User: I'm looking at a 72-residue minibinder against ribosome-binding factor A from Treponema pallidum.

Target: MKQVSQLRVRKLGEHIRAEIAQLIMLGKIKDPRVSPFLSVNWVDVSGGMVCARVYVSSFMGKYKTKQGVQGLESAAGFIRSVLAKKLRLRQCPRLSFVYDESVRDGFSLSRKIDRLESGGVQTEHA

Starting binder: PSPATLDLVDRTMTAIFILLIKKVLREAKEEGIEDSEEIQRRIDRVEKRFAKVMRSYLETLIKLDEEAKNNN

This is the structural model for those sequences.
Amino acid sequence: MKQVSQLRVRKLGEHIRAEIAQLIMLGKIKDPRVSPFLSVNWVDVSGGMVCARVYVSSFMGKYKTKQGVQGLESAAGFIRSVLAKKLRLRQCPRLSFVYDESVRDGFSLSRKIDRLESGGVQTEHA
Amino acid sequence: PSPATLDLVDRTMTAIFILLIKKVLREAKEEGIEDSEEIQRRIDRVEKRFAKVMRSYLETLIKLDEEAKNNN
């Protein structure tokens, strides 16, 4: 039971991540605080599938990203209803959206731009 | 579209958006603009314009995928 639940929990998290990302990109969340360029990095679903924590980041700064998180929280009911329908869930987890300060953006482009601009000055990228 | 396709679109469009923002910041520095409100307005303009491109592209992919199903 626990082994099967862990696999299903991880797969559910992956599906929730993709569906929320699609809603954000398509502009289906009608809150102006939700930028279409917010990233959903991963989703942590509780072992009982009661709660899902959705980790959100962007390069646009802490303030603007936290506003996006607030917008996603405001739309949590709508997002849950879409997830339940698309993923055919009898019990859709409650959604909690959190700003993920620990996630590195996967792009090295600022480093490349800095090198072109200054001819050698490097900015550490973490 | 598949989850993998959605991930690719998301990452690609975000990478392009980051490039556009970096260009806005670099141009503002070259122009000597230090007004954070003006820089934010320029960023918001780029965001709005590029979001339309991303939405249109993804909507087209979804429509083509649906048409392929219906024409089989």

What does the site look like?

Reply: Nothing here is measured in a lab: every structure and outcome is a computed prediction. The binder's two helices cover a hydrophobic target surface formed by Met25, Leu26, Pro36, Phe37 and Phe59. The first helix supplies Leu6, Phe17, Ile18 and Ile21, and the second Phe50, Met54, Leu58 and Ile62. Salt bridges reach the target's Arg17, Lys64 and Glu117.

User: Taking the start as the current lead, would Ala15Leu, Ile18Trp and Arg26Lys be a step backward for this binder?

Reply: Yes, predicted binding worsens sharply. In the lead, Ile18 rests against target Phe59, Arg26 pairs with target Glu117, and Ala15 grazes target Leu109. Tryptophan may be too bulky here, but the variant cannot be placed reliably, and no substitution is isolated.

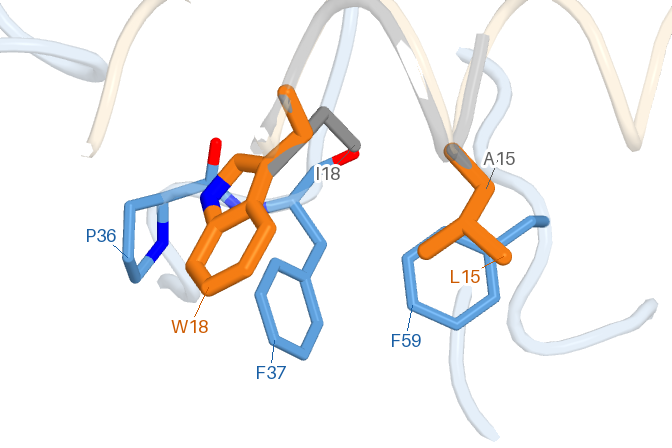
Ile18Trp and Ala15Leu, old binder overlaid on the new pose, with old side chains gray, new ones orange, and target Pro36, Phe37 and Phe59 blue. In every panel, a dashed line is a polar contact in that particular model; the text follows the consensus of the predictions, so the two can differ.

User: Is the Leu6Tyr, Ile18Phe variant predicted to bind more strongly?

Reply: No, it is predicted to bind more weakly, in an uncertain position. Leu6 normally lies against target Gln22 and Met25, and Ile18 against target Phe59. Rigid rings may fit poorly in place of one or both aliphatic side chains.

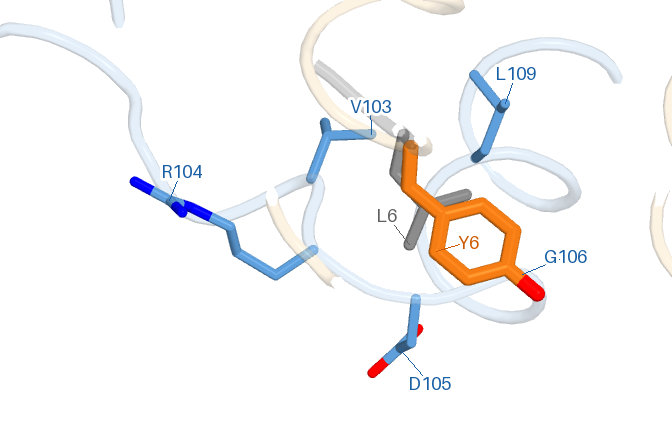
Leu6Tyr, overlaid on the new pose, with target Val103, Arg104 and Leu109.

User: Before I order Phe17Val, Glu47Gly and Glu59Val together, do they hurt binding?

Reply: Yes, modelled binding suffers badly, and no dependable pose emerges. Phe17 spans target Phe37 and Phe59, Glu47 engages target Ser35, Phe37 and Lys64, and Glu59 only brushes target Leu26. Shrinking the first two plausibly removes useful contacts, and glycine can also loosen a helix.

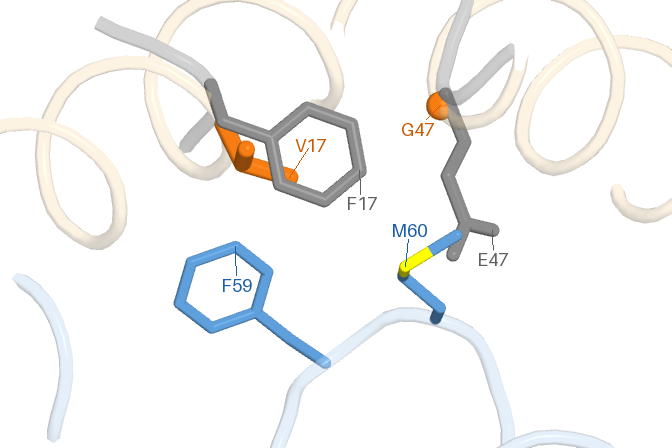
Glu47Gly and Phe17Val, overlaid on the new pose, with target Phe59 and Met60.

User: Should I prioritize Leu6Thr with Lys22Asn?

Reply: No, predicted binding falls steeply, and the placement becomes unreliable. Threonine offers less hydrocarbon than leucine to target Gln22 and Met25. Lys22 hardly reaches target Ile113, though both replacements could weaken the binder's helix.

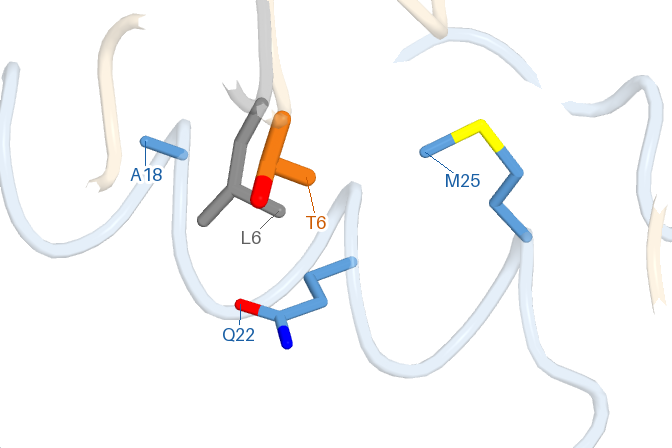
Leu6Thr with target Ala18, Gln22 and Met25.

User: Would Lys22Thr, Met54Tyr and Leu58Val set the binder back?

Reply: Probably, according to the prediction. Tyr54 keeps target Pro36 and Phe37 but loses Met25, perhaps because a ring adapts less readily than methionine. Val58 retains target Met25 and Leu26, and Thr22 skims target Asp114 instead of Ile113. Leu6 also loses target Gln22, and new contacts near the target's C-terminus apparently don't compensate.

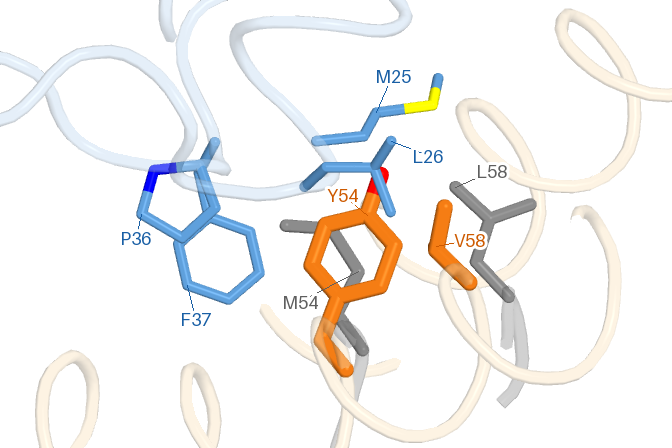
Met54Tyr and Leu58Val with target Met25, Leu26, Pro36 and Phe37.

User: Is stronger binding predicted for Arg11Ala, Ile21Thr and Lys22Leu?

Reply: No, far weaker binding is expected, with no trustworthy pose. Arg11 has no stable target contact and Lys22 only a marginal one, whereas Ile21 sits against target Phe59. A smaller, polar residue beside that ring is a plausible cause, though unproven.

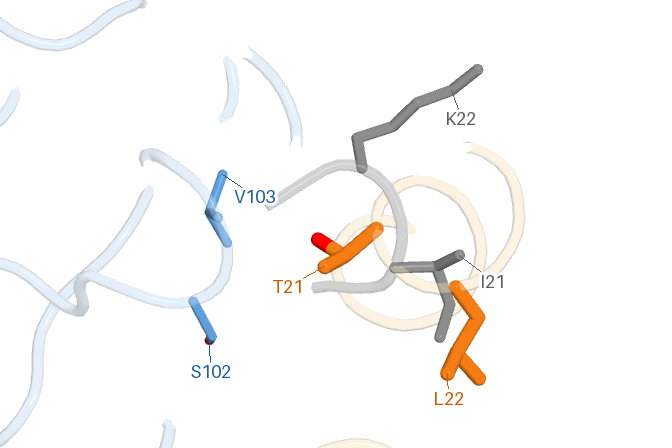
Ile21Thr and Lys22Leu, overlaid on the new pose, with target Ser102 and Val103.

User: Before Arg26Lys, Phe50Leu and Met54Arg go on the order sheet, do they hurt?

Reply: No, they are predicted to help greatly, and this variant becomes the current lead. Lys26 gives up the salt bridge to target Glu117, while Leu50 still meets target Phe37. Arg54 lies along target Met25 and Phe37 and hydrogen-bonds to the backbone of Pro36. The pose shifts, bringing binder Pro3 onto target Ala18 and binder Glu47 onto target Pro36. Better seating may explain the gain, but no single substitution can claim it.

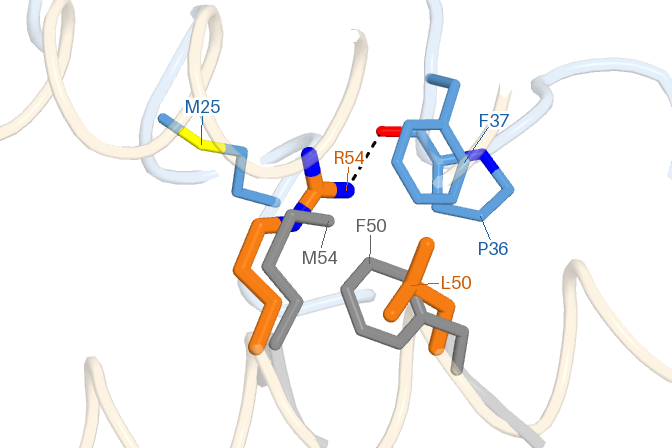
Met54Arg and Phe50Leu, overlaid on the new pose, with target Met25, Pro36 and Phe37.

User: On that lead, does Leu6Gln with Arg55Met deserve priority?

Reply: No, computed binding drops heavily, leaving the pose unresolved. Leu6 covers target Ala18, Gln22 and Met25 in the lead, and Arg55 leans on target Leu26. Glutamine may be too polar for the first patch, though either change could matter.

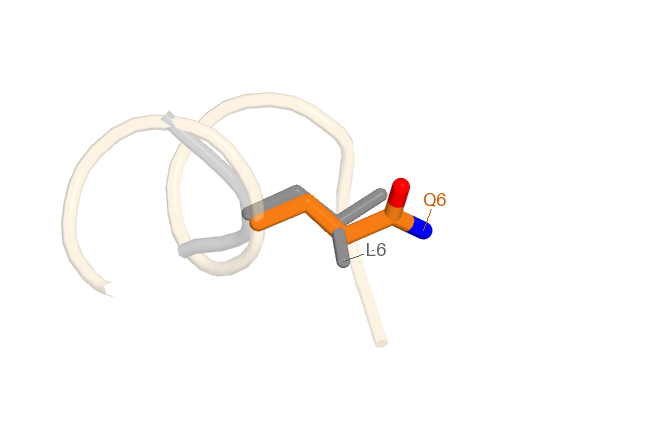
Leu6Gln, overlaid on the new pose, with no target residue close enough to draw.

User: Would Leu6Met with Glu34Tyr be a step backward?

Reply: Yes, a large one in the prediction, with no reliable docking. Methionine preserves the hydrophobic character facing target Ala18, Gln22 and Met25, and the binder's loop residue Glu34 scarcely meets target Leu116. The contacts don't explain so large a loss.

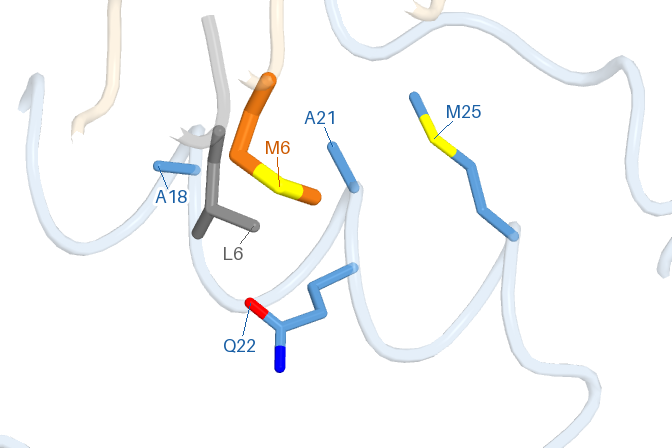
Leu6Met with target Ala18, Ala21, Gln22 and Met25.

User: Is the Leu6Ile, Asp10Asn, Thr14Leu variant expected to bind more strongly?

Reply: No, it is expected to bind much more weakly, and its position is uncertain. Besides altering Leu6, it changes Asp10, which touches target Met25 and hydrogen-bonds to Ser39, and Thr14, which abuts target Phe59. Leucine might crowd that ring.

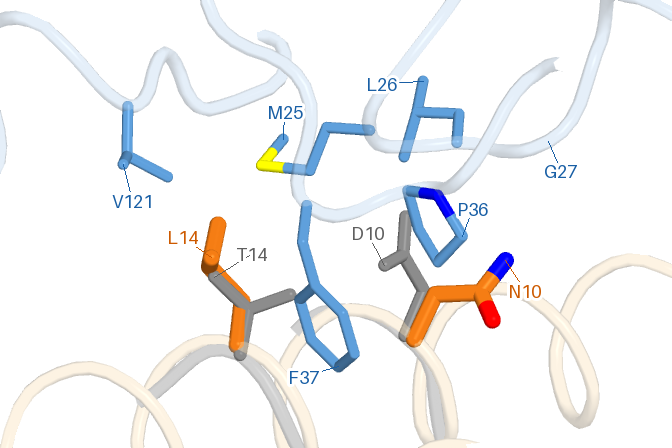
Thr14Leu and Asp10Asn, overlaid on the new pose, with target Met25, Leu26, Pro36 and Phe37.

User: Before I order Ser36Glu with Arg54Met, does the pair hurt binding?

Reply: No, it improves predicted binding and becomes the current lead, retaining Lys26 and Leu50. The restored Met54 trades arginine's hydrogen bond for packing across target Met25, Pro36 and Phe37, which may suit that nonpolar patch. Glu36 loses serine's hydrogen bond to target Glu117, while Asp10 leaves target Met25 and Glu47 leaves target Pro36. The contacts don't fully explain the gain or assign the credit.

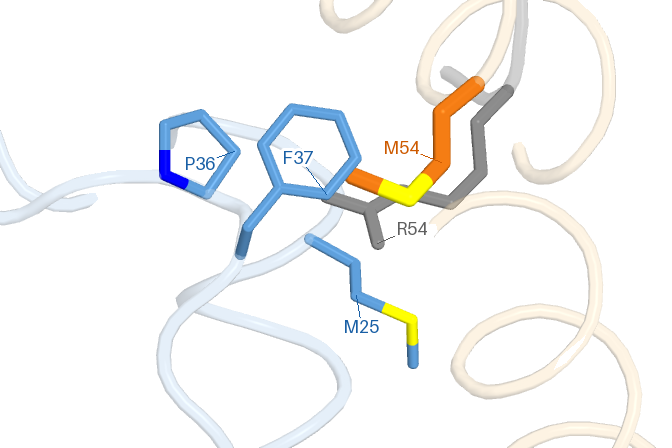
Arg54Met with target Met25, Pro36 and Phe37.

User: Should I prioritize Asp7Tyr with Phe17His?

Reply: No, predicted binding plunges, with no credible pose. Tyrosine cannot reproduce Asp7's salt bridge to target Arg17, and histidine is a smaller, more polar partner for target Phe37 and Phe59. Either could be costly.

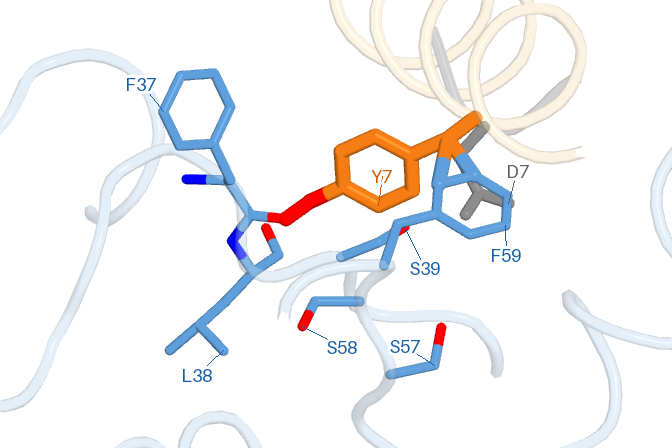
Asp7Tyr, overlaid on the new pose, with target Phe37, Ser39 and Phe59.

User: Would Leu6Phe, Glu47Asn and Ile62Leu lose ground?

Reply: Yes, modelled binding worsens greatly, and the arrangement is unclear. Phenylalanine may crowd Leu6's spot by target Ala18, and asparagine may fall short of Glu47's partners, target Ser35 and Phe37. The change at Ile62, which touches target Gln22 and Leu26, is milder but can't be cleared.

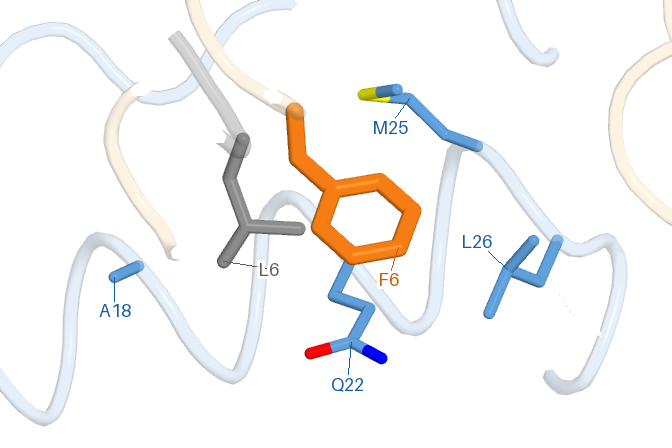
Leu6Phe with target Ala18, Gln22, Met25 and Leu26.

User: Is Leu6Val with Phe17Met predicted to bind more tightly?

Reply: No, the prediction is weaker binding. Val6 keeps target Ala18 and Gln22 but misses Met25. Met17 still reaches target Phe37 and Phe59, though perhaps less snugly than a ring. Added contacts from binder Pro1, Pro3 and Asp10 don't appear to offset this.

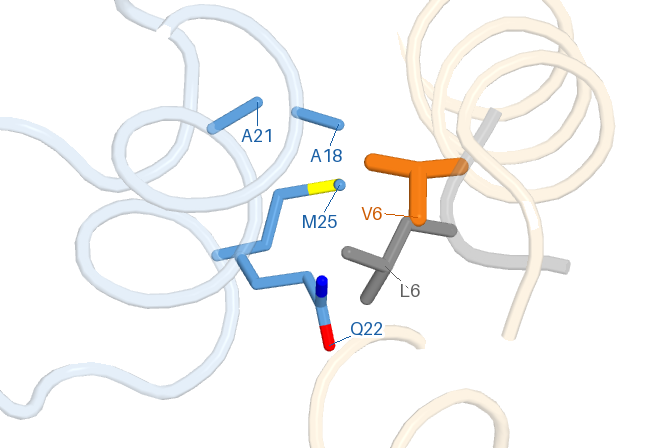
Leu6Val with target Ala18, Ala21, Gln22 and Met25.

User: Before I add Lys22Leu with Leu25Met to the order, does binding suffer?

Reply: No, the computed effect is essentially neutral, so the lead stays. Lys22 only grazes target Phe107, whereas Leu22 meets target Lys112 and Leu116. Binder position 25 moves from target Lys112 to Ile113 and Leu116. Further contacts form nearby, but Pro3 loses target Ala18, so gains and losses may cancel.

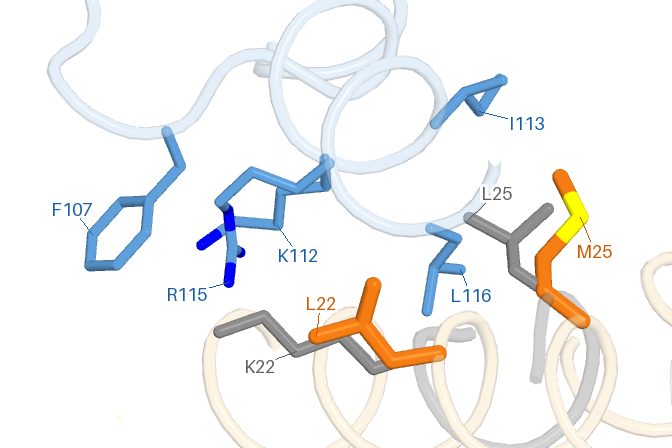
Lys22Leu and Leu25Met with target Phe107, Lys112, Ile113 and Leu116.

User: Should the Asp10His, Thr14Ser, Lys22Leu variant be high on my list?

Reply: No, expected binding falls sharply, and no firm pose remains. In the lead, Asp10 hydrogen-bonds to target Ser39 and Thr14 touches target Phe59. Leu22 is tolerated in the previous variant, so suspicion falls on histidine's bulk, the loss of threonine's methyl group, or the combination.

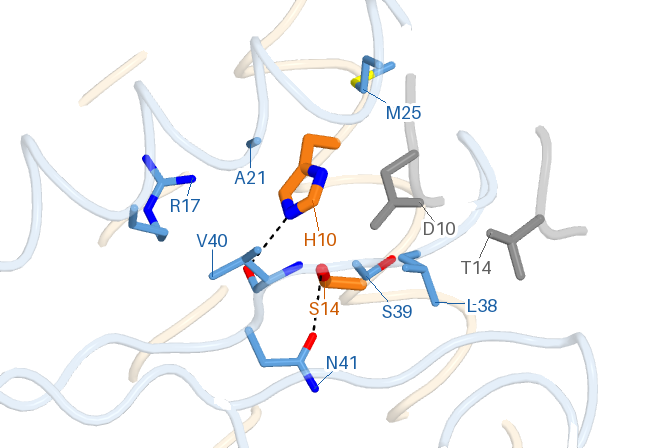
Asp10His and Thr14Ser with target Arg17, Met25, Leu38 and Ser39.

User: Would Leu6Ile with Asp10Gln be a step backward?

Reply: No, the prediction is more like standing still, and the lead is unchanged. Ile6 keeps target Ala18 and Gln22 but releases Met25, which binder Val9 and Gln10 pick up. Gln10 touches target Ser39 without aspartate's hydrogen bond, while Pro3 gains target His15 and Arg17. It looks like an even trade.

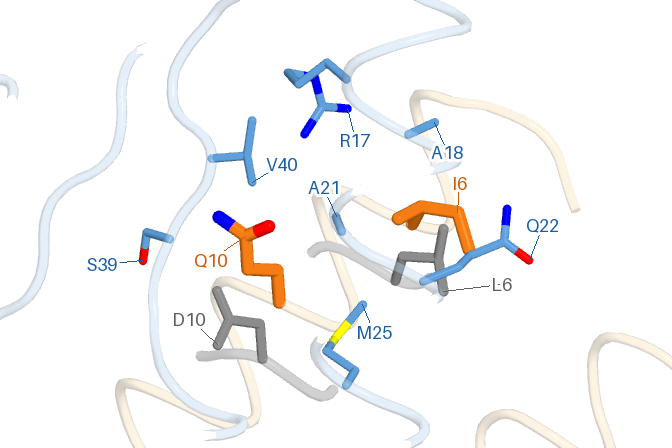
Leu6Ile and Asp10Gln with target Ala18, Gln22, Met25 and Ser39.

User: Is Leu6Ile with Asp10His predicted to bind more strongly?

Reply: Yes, predicted binding is slightly stronger, making this the current lead. Ile6 retains only target Gln22, and Val9 gains target Met25. In place of aspartate's hydrogen bond, His10 nestles against target Met25, Phe37 and Ser39 and hydrogen-bonds to the target backbone at Pro36 and Leu38. Only position 10 differs from the previous variant, so the edge likely comes from histidine, whose ring can both pack and hydrogen-bond.

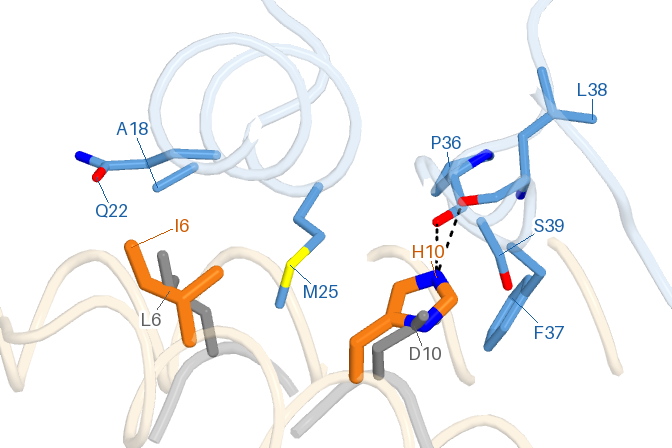
Asp10His and Leu6Ile with target Gln22, Met25, Pro36, Phe37, Leu38 and Ser39.

User: Which design comes out best overall?

Reply: That last variant, carrying Leu6Ile, Asp10His, Arg26Lys, Ser36Glu and Phe50Leu. It is predicted to bind far better than the start, with a confidently modelled interface.

Final binder: PSPATIDLVHRTMTAIFILLIKKVLKEAKEEGIEDEEEIQRRIDRVEKRLAKVMRSYLETLIKLDEEAKNNN

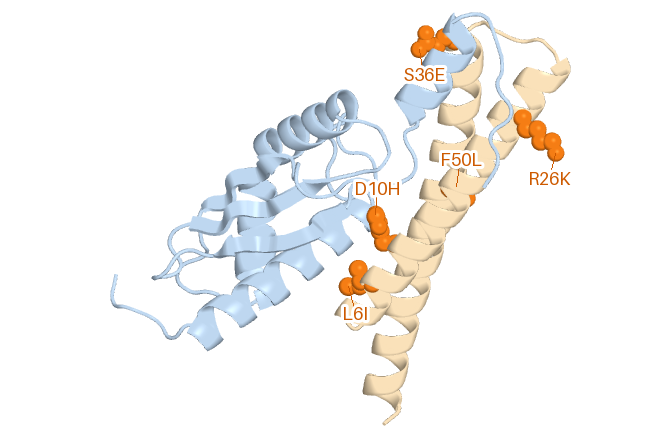
The final complex, target pale blue and binder pale orange, with side chains that differ from the start as orange spheres.

User: So what does this target want from a binder?

Reply: The predictions favor hydrophobic cover on two patches. Binder Phe17, Ile18, Ile21 and Leu50 cover target Phe37 and Phe59, while binder Met54, Leu58 and Ile62 cover target Met25 and Leu26. Binder position 6 fares best with leucine or isoleucine.

They also favor well-placed polar groups: His10 against the target backbone at Pro36 and Leu38, Asp7 opposite target Arg17, and Glu47 by target Ser35 and Lys64. Thr14 beside target Phe59 seems worth keeping, since variants with a larger or smaller residue there both fare badly. Extra contacts around target Leu116 bring no clear predicted benefit.

Because the substitutions come in groups, the cautions are inferences. On the binder, the predictions argue against aromatic, polar or smaller residues, or methionine, at position 6, against rings at 18 or a polar residue at 21, and against giving up Phe17 or Glu47.